# A minibinder against a bacterial WYL domain-containing protein

The target was a WYL domain-containing protein from bacteria.

Target sequence: MDRDIRRAIANKRLIELLYESKRRVAEPHDYGIQKGAAKLLVYQVGGESSSRIPGWKHLDVAKIERLVVLDQAFRGSRGAAHRHHKSWDVLFARVE

Starting binder sequence: GKEKVEILLKFKQKNFTEEDKKLAKKLAKEALEIVKDESLTDDEKFFKVLDLVDNKYPELNVEVEMEEGDENTVAYQLPDGTKEVLNQ

Backbone model:
């Protein structure tokens, strides 16, 4: 899972995953460690959610199941608010 | 959505004390002030709330989500599943 997340961010590829029993299609933006746990910041663009689509989700990587890197690409970072936010203890990858 | 809010704070701590609950309510009230700022875009609101959590409430394990709900609203969900909506 770790290598796939890093590769999807580096190559600006959509991911499909199960989270809280829902299938989600999202742009992976930031991946790292926050407060001792691996976290993934995504912008969900498809699938199912109890919350807004499209919209930001800050996911606990330990709860992600069946992550697949899709062939579909996205444009990259969605702007300065994303790139300038500071919430990571360790940042493994951030999309450009 | 009538029961949904603009931003949802989901608290994920395993040992959620009464002190943690007081901090969660305080965080949710401060998040509401950010969400009520109509000069901010949706992205700015989300990332300001995320930074609030990390800078001022580092001891809380919080997932921040955007919902398709009433503007200028925040809810918090406790680890036991209890959800409370804050009004303006």
């Amino acid at each position: 899972m770790d290598r796939d997340i890093r590769r999807a961010i580096a190559n600006k590829r959509l991911i499909e995953l199960l989270y809280e029993s829902k299938r989600r299609v999202a742009e992976p933006h930031d991946y790292g460690i926050q407060k001792g746990a691996a976290k993934l910041l995504v912008y969900q663009v498809g699938g199912e959610s109890s919350s807004r689509i499209p919209g930001w989700k800050h996911l606990d990587v330990a709860k992600i199941e069946r992550l697949v890197v899709l062939d579909q690409a996205f444009r990259g970072s969605r702007g300065a608010a994303h790139r300038h936010h500071k919430s990571w203890d360790v940042l493994f990858a951030r999309v450009e | 959505g009538k029961e949904k809010v603009e931003i949802l704070l989901k608290f994920k701590q395993k040992n959620f004390t009464e002190e943690d609950k007081k901090l969660a309510k305080k965080l949710a009230k401060e998040a509401l002030e950010i969400v009520k700022d109509e000069s901010l875009t949706d992205d700015e609101k989300f990332f300001k709330v995320l930074d609030l959590v990390d800078n001022k409430y580092p001891e809380l394990n919080v997932e921040v989500e955007m919902e398709e709900g009433d503007e200028n609203t925040v809810a918090y969900q406790l680890p036991d599943g209890t959800k409370e909506v804050l009004n303006q």

All structures and all judgments about binding here came from computation, not from measurement.

## Strand 2 and helix 2 around target Trp56

Round 1 combined the binder mutations K12T, M66Q and E68P, and the calculation favored the result. In strand 2, Met66 had rested against target Arg52 and Trp56. Gln66 stayed on Trp56 and added hydrogen bonds involving the backbone there and at target Lys57, suggesting closer pairing of the strands. Pro68 extended its position's contact from target Arg52 to Ile53 and Pro54. In a binder loop, Thr12 gave up a salt bridge to target Glu20 but also removed a positive charge near target Lys63. Any of these changes could have helped, and the variant became the parent sequence.

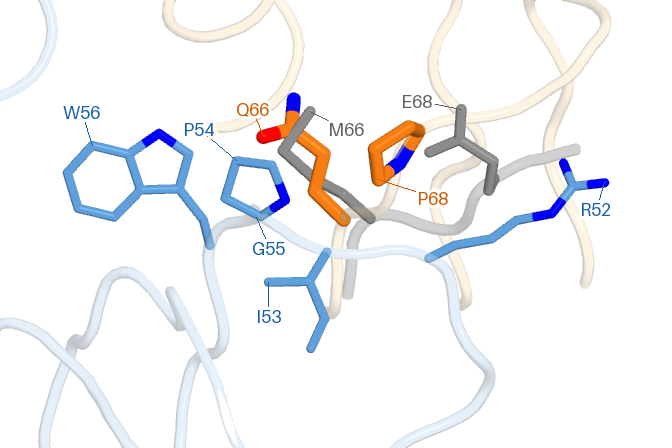
M66Q and E68P beside target Arg52 to Trp56, with old side chains in gray, new ones in orange and target residues in blue. In every panel, a dashed line is a polar contact in that particular model; some don't hold up in repeat predictions, and the text doesn't count them.

In round 2, F47S was predicted to be damaging. Phe47 in helix 2 had lain against target Leu41, Trp56, Ala81, His82 and His85. Serine touched His82 and hydrogen-bonded to the Ala81 backbone, while neighboring binder residues picked up Ala81 and His85. These contacts apparently could not replace a broad aromatic surface, so Phe47 stayed.

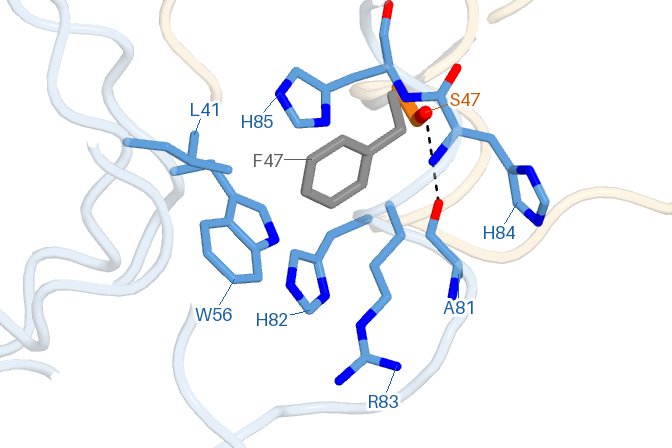
F47S among target Leu41, Trp56, Ala81, His82 and His85.

The round 3 mutations, E6N, E67D and P68M, were predicted to be tolerated, with no clear change. Binder position 6 had no lasting target contact before or after. Glu67 had hydrogen-bonded to target Ser50 and touched Arg52, whereas Asp67 lay against Ser51. Met68 kept only Arg52 of the proline's target partners. This end of the strand seemed accommodating, but the parent sequence was retained.

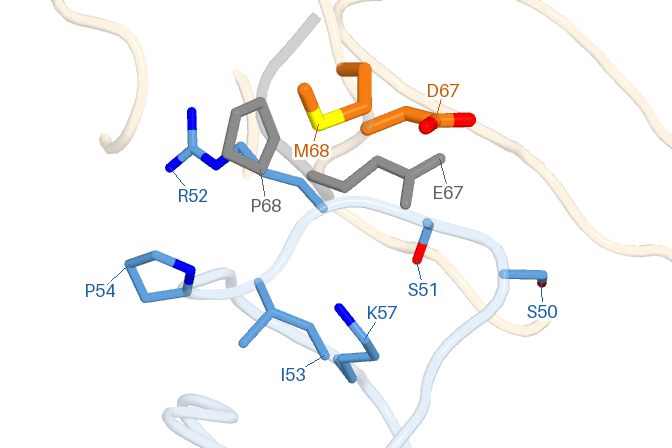
E67D and P68M near target Ser50 to Pro54.

D43N, E44L and E67Q, in round 4, were likewise predicted to be tolerated without gain and were not adopted. Asn43 preserved the aspartate's hydrogen bond and packing with target Trp56 and also reached the backbone of target Arg78, so a negative charge seemed unnecessary there. Leu44 settled on target Ala81, which glutamate had only grazed. Gln67 exchanged target Ser50 and Arg52 for Ser51.

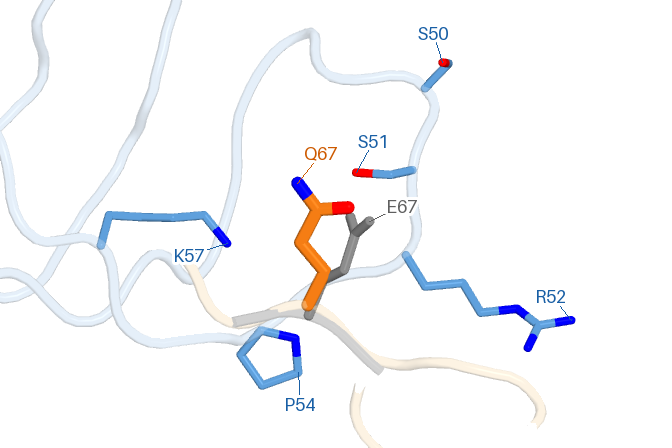
E67Q near target Ser50, Ser51 and Arg52.

## The surface around target His58 and Ser87

Round 5 made the single mutation L50M, which was predicted to be advantageous and entered the parent sequence. Both side chains sat on target His58 and His85. Unbranched, flexible methionine may have fitted the histidine rings better, although the unchanged partners did not establish this. Elsewhere, binder Glu65 gained a salt bridge to target Arg24.

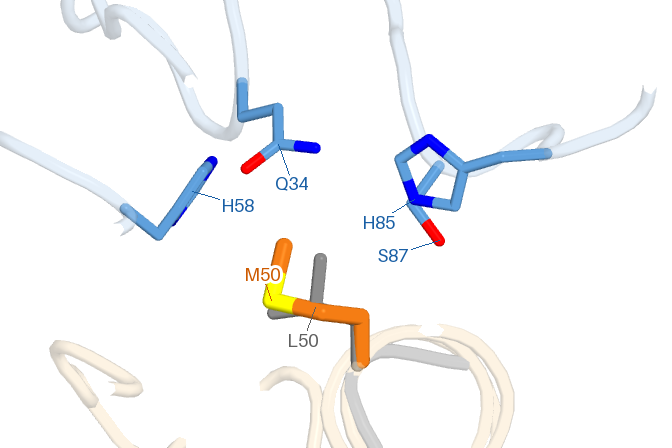
L50M beside target His58 and His85.

The calculation disfavored V62I in round 6. Val62 in strand 2 had made no persistent target contact, and isoleucine only brushed target His58. The contacts did not explain the loss, and valine was kept.

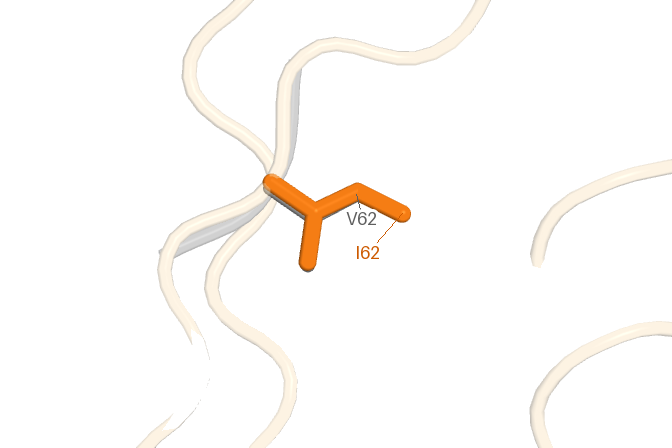
V62I, with no target residue near enough to be drawn.

Round 7 brought D54F, E65D and E67L, a combination favored by the calculation. Asp54 had touched and hydrogen-bonded to target Ser87, whereas Phe54 spread across target Gln34, Lys35, Ser87, Trp88 and Asp89. Even polar side chains offer carbon surfaces for a ring to cover, which may have been the benefit. Asp65 remained on target Lys57, losing the salt bridge to Arg24 but also a likely repulsion from Glu20. Leu67 replaced a hydrogen bond to the target Arg52 backbone with packing on Ser51 and Arg52. Nearby, the binder loop at Pro58 and Leu60 traded backbone hydrogen bonds to target Lys35 for packing by the proline. All three mutations were carried forward, their separate contributions unknown.

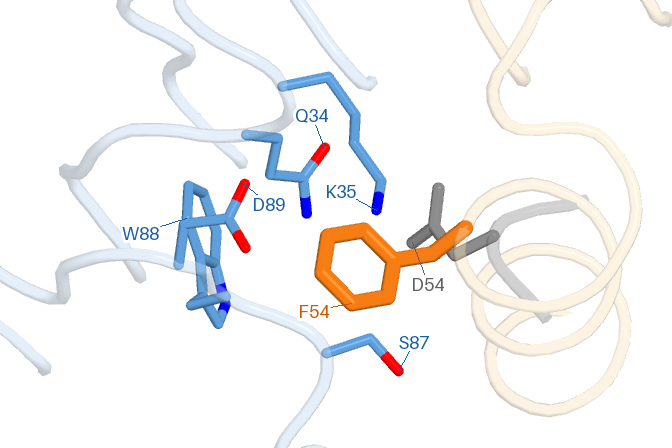
D54F with target Gln34, Lys35, Ser87, Trp88 and Asp89.

In round 8, T12W was predicted to be severely damaging and was discarded. Thr12 had lain just within reach of target Lys63, and tryptophan merely skimmed target Lys39 and Asp60. Binder Asp51 lost its hydrogen bond to target His85, and binder Phe54 lost target Trp88. The bulky ring may have shifted the binder without finding a useful surface of its own.

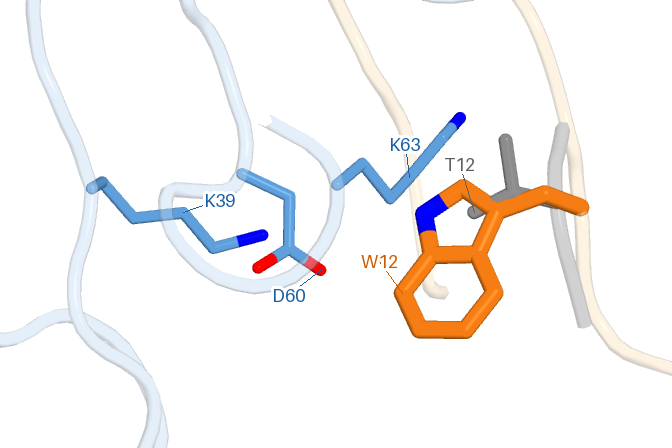
T12W near target Lys39, Asp60 and Lys63.

## The helix 2 face and the neighboring strands

Round 9 introduced F46M, N55D and E63R, which the calculation strongly disfavored. No reliable binding arrangement emerged, leaving only the old contacts to interpret. Binder Phe46 had covered target Leu41 and Trp56, while Asn55 had hardly met target Ser87. Binder Glu63 had hydrogen-bonded to and packed against target Tyr19 and formed a salt bridge with target Lys63, despite lying near target Glu20. Losing the ring or reversing that charge could each have been costly. The parent sequence stood.

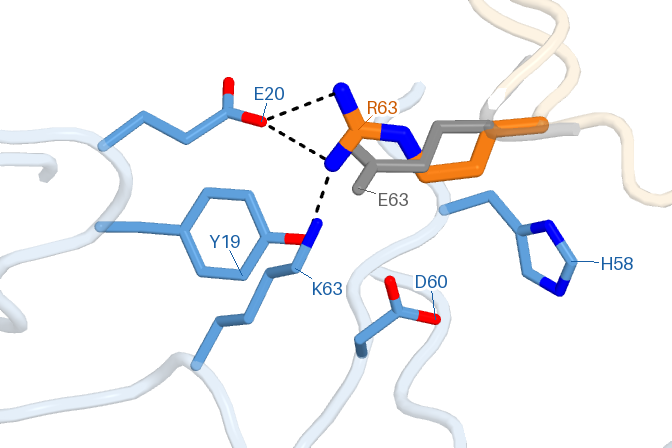
E63R near target Tyr19, Glu20 and Lys63.

M50L, F54D and V64F followed in round 10 and were predicted to be highly damaging. Leu50 touched target His85 rather than the methionine's His58. Asp54 hydrogen-bonded to target Gln34 and touched Ser87, but abandoned Lys35, Trp88 and Asp89. Phe64 kept the valine's backbone pairing with target His58 and added packing there. Undoing the earlier mutations at positions 50 and 54 plausibly hurt, though Phe64 may have contributed too. None was kept.

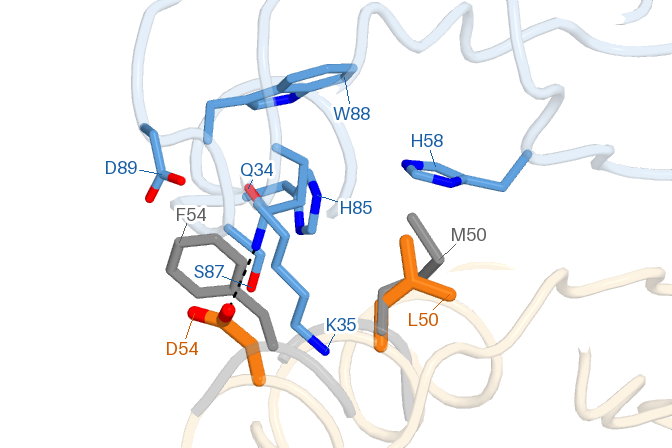
F54D and M50L with target Gln34, Lys35, His58, His85, Ser87 and Trp88.

In round 11, E44K, F46L and F47A were strongly disfavored, and the calculation could not place the binder with confidence. Glu44 had been marginal to target Ala81, but the two phenylalanines had jointly covered target Leu41 and Trp56. Shrinking both probably removed much of the hydrophobic center of the interface, consistent with round 2. The variant was dropped.

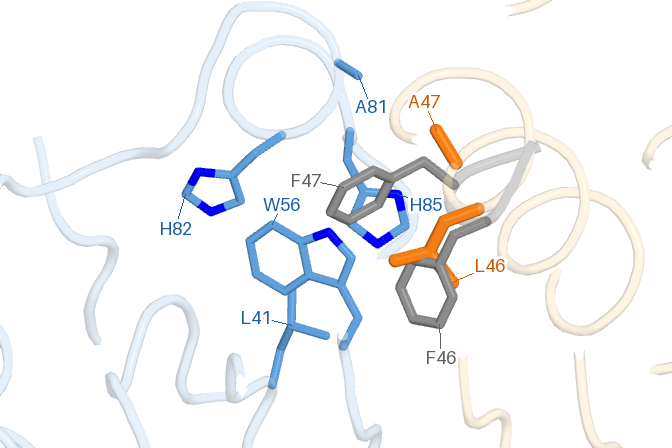
F47A and F46L, overlaid on the parent's pose, with target Leu41, Trp56, Ala81, His82 and His85.

Round 12 tested Q66F alone. It was predicted to be very damaging, and the modelled binding mode became uncertain. Gln66 had packed against target Gly55 and Trp56 while hydrogen-bonding along Trp56 and Lys57. Phenylalanine has no side-chain hydrogen-bonding groups, and its rigid ring may have crowded the paired backbones. Glutamine remained.

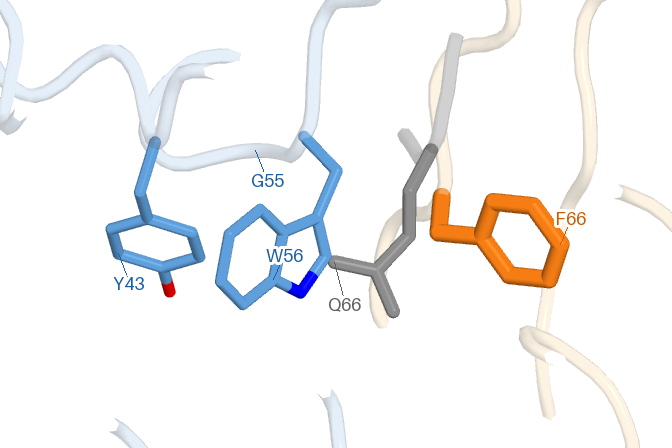
Q66F beside target Tyr43, Gly55 and Trp56.

The calculation also heavily disfavored F46I, in round 13, and gave no dependable complex. Isoleucine is hydrophobic, but it is shorter than phenylalanine and branches near the backbone. It probably could not reproduce the ring's fit against target Leu41 and Trp56, so the parent sequence was unchanged.

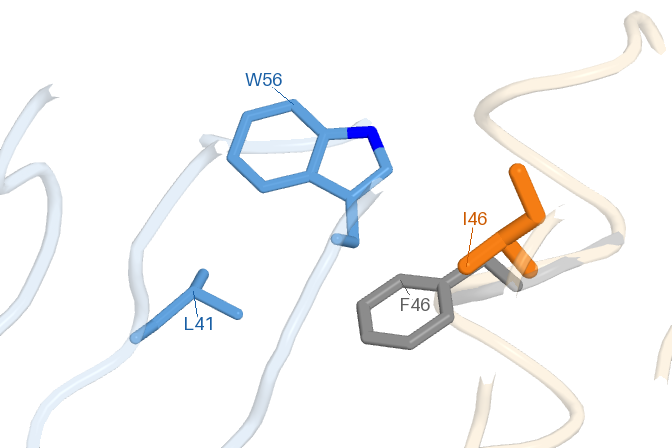
F46I beside target Leu41 and Trp56.

## The region of target Arg52 and Trp56

L8H, in round 14, was predicted to be damaging and was set aside. Leu8 in strand 1 had no regular target partner, and histidine made only glancing contact with target Arg52. That arginine switched its salt bridge from binder Glu6 to Asp65, binder Gln66 lost target Gly55, and binder Lys10 came near the like-charged target Lys63. Leucine may have supported the interface indirectly through the binder's own packing.

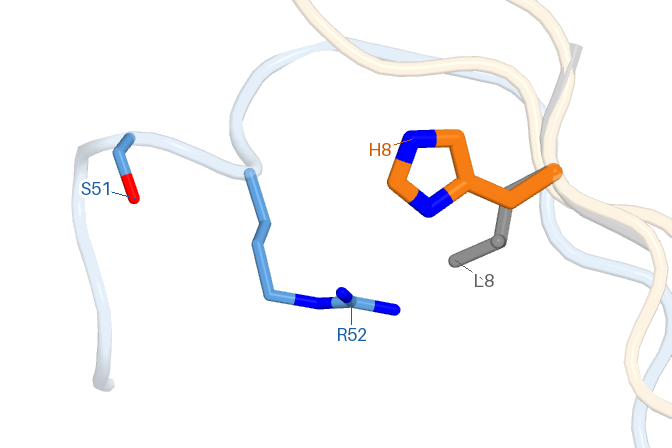
L8H near target Ser51 and Arg52.

Round 15 tried F46W, which the calculation disfavored by a wide margin. Tryptophan still met target Leu41 and Trp56, but binder Glu6 lost its salt bridge to target Arg52, and binder Asp51 lost its hydrogen bond to target Ser87. Binder Phe54 gained target His58 while leaving Lys35. The larger ring may have displaced the helix. Together with round 13, this suggested that size and shape mattered here, and Phe46 was retained.

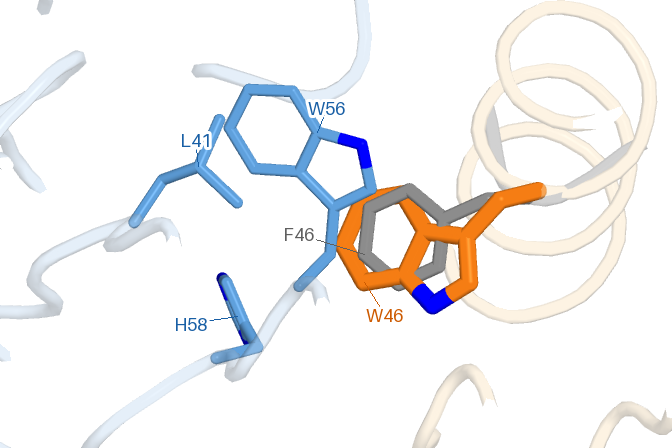
F46W with target Leu41, Trp56 and His58.

For L8F, Q66Y and P68G in round 16, the prediction was severe damage, with no trustworthy placement of the binder. Leu8 had lacked a stable target contact. Tyr66 put a ring where glutamine had bonded to target Trp56, echoing round 12. Gly68 removed the proline that had packed along target Arg52 to Pro54, and may have loosened the strand. The effects could not be separated, and none of the mutations was adopted.

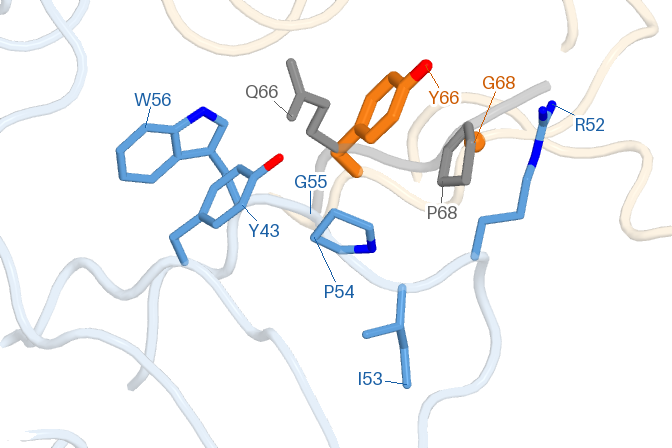
Q66Y and P68G beside target Tyr43 and Arg52 to Trp56.

Round 17 combined E6A, D43N and Q66F. This variant was strongly disfavored, lacked a convincing bound structure and was dropped. Alanine could not supply Glu6's salt bridge to target Arg52, whereas Asn43 had preserved the Trp56 contacts in round 4. Since Q66F had been very damaging alone, it was probably enough to explain the result.

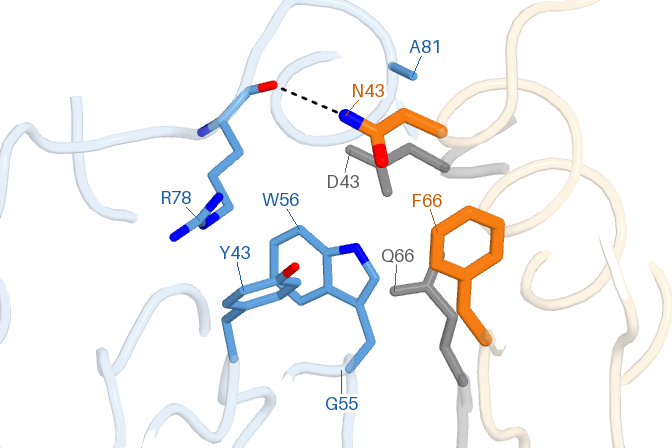
Q66F and D43N near target Tyr43, Gly55, Trp56 and Arg78.

## The polar patch at target Tyr19 and Lys63

In round 18, E63D was predicted to be damaging. The shorter binder side chain still hydrogen-bonded to target Tyr19 and remained near the like-charged target Glu20, but lost both its packing on Tyr19 and its salt bridge to target Lys63. Glutamate's extra reach appeared to matter, and it was kept.

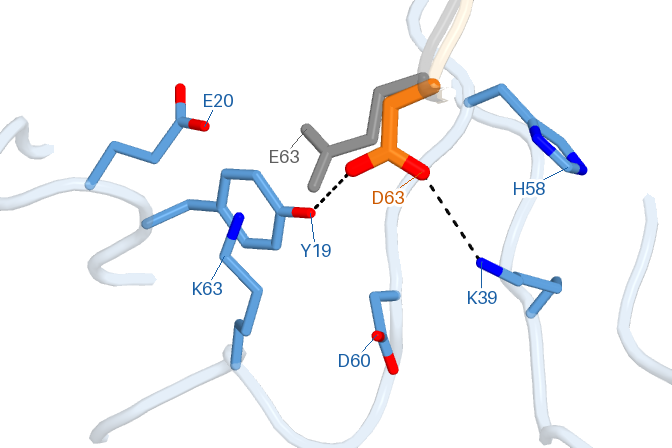
E63D with target Tyr19, Glu20 and Lys63.

E63K, in round 19, was predicted to be severely damaging, leaving no credible docking arrangement. Lysine might have suited target Glu20, but it replaced the salt-bridging partner of target Lys63 with another positive charge. That likely repulsion may also have contributed in round 9. The parent sequence again stood.

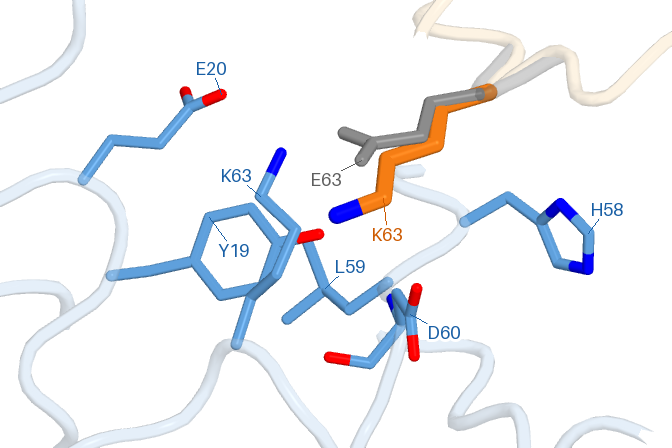
E63K, overlaid on the parent's pose, with target Tyr19, Glu20 and Lys63.

## The whole interface

The best design was the round 7 variant, carrying K12T, L50M, D54F, E65D, M66Q, E67L and E68P. The calculation favored it greatly over the starting design and modelled its interface with confidence.

Final binder sequence: GKEKVEILLKFTQKNFTEEDKKLAKKLAKEALEIVKDESLTDDEKFFKVMDLVFNKYPELNVEVDQLPGDENTVAYQLPDGTKEVLNQ

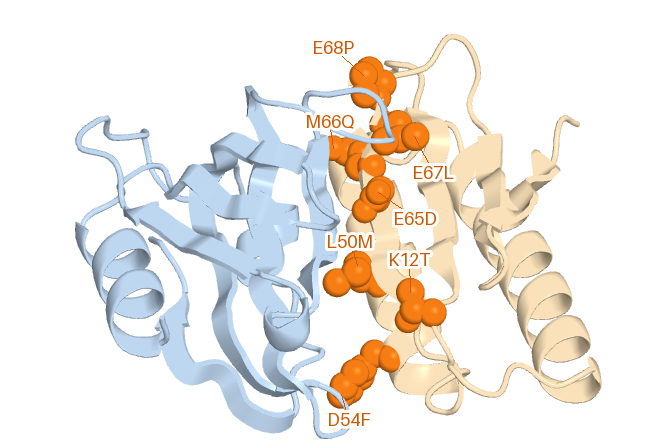
The final complex, with the target in pale blue, the binder in pale orange and side chains that differ from the start as orange spheres.

The predictions favored a hydrophobic helix face beside a paired strand. On the helix, they favored phenylalanine at binder positions 46 and 47, covering target Leu41 and Trp56, and methionine at 50, against target His58. Phenylalanine at 54, spanning target Gln34, Lys35 and Ser87 to Asp89, belonged to the best design but was never tested alone.

On the strand, the favored arrangement paired the backbones of binder Val64 and Gln66 with target His58 and Trp56. Position 63 called for glutamate, long enough to pack on target Tyr19 and reach target Lys63. Positions 43, 44, 67 and 68 appeared more permissive, at least in the combinations tolerated.

The predictions argued against a small side chain at binder position 47, a smaller or larger replacement for Phe46, an aromatic ring at 66, and a shorter or positive residue at 63. They also disfavored tryptophan at 12, histidine at 8 and isoleucine at 62, even though those positions had little direct contact with the target.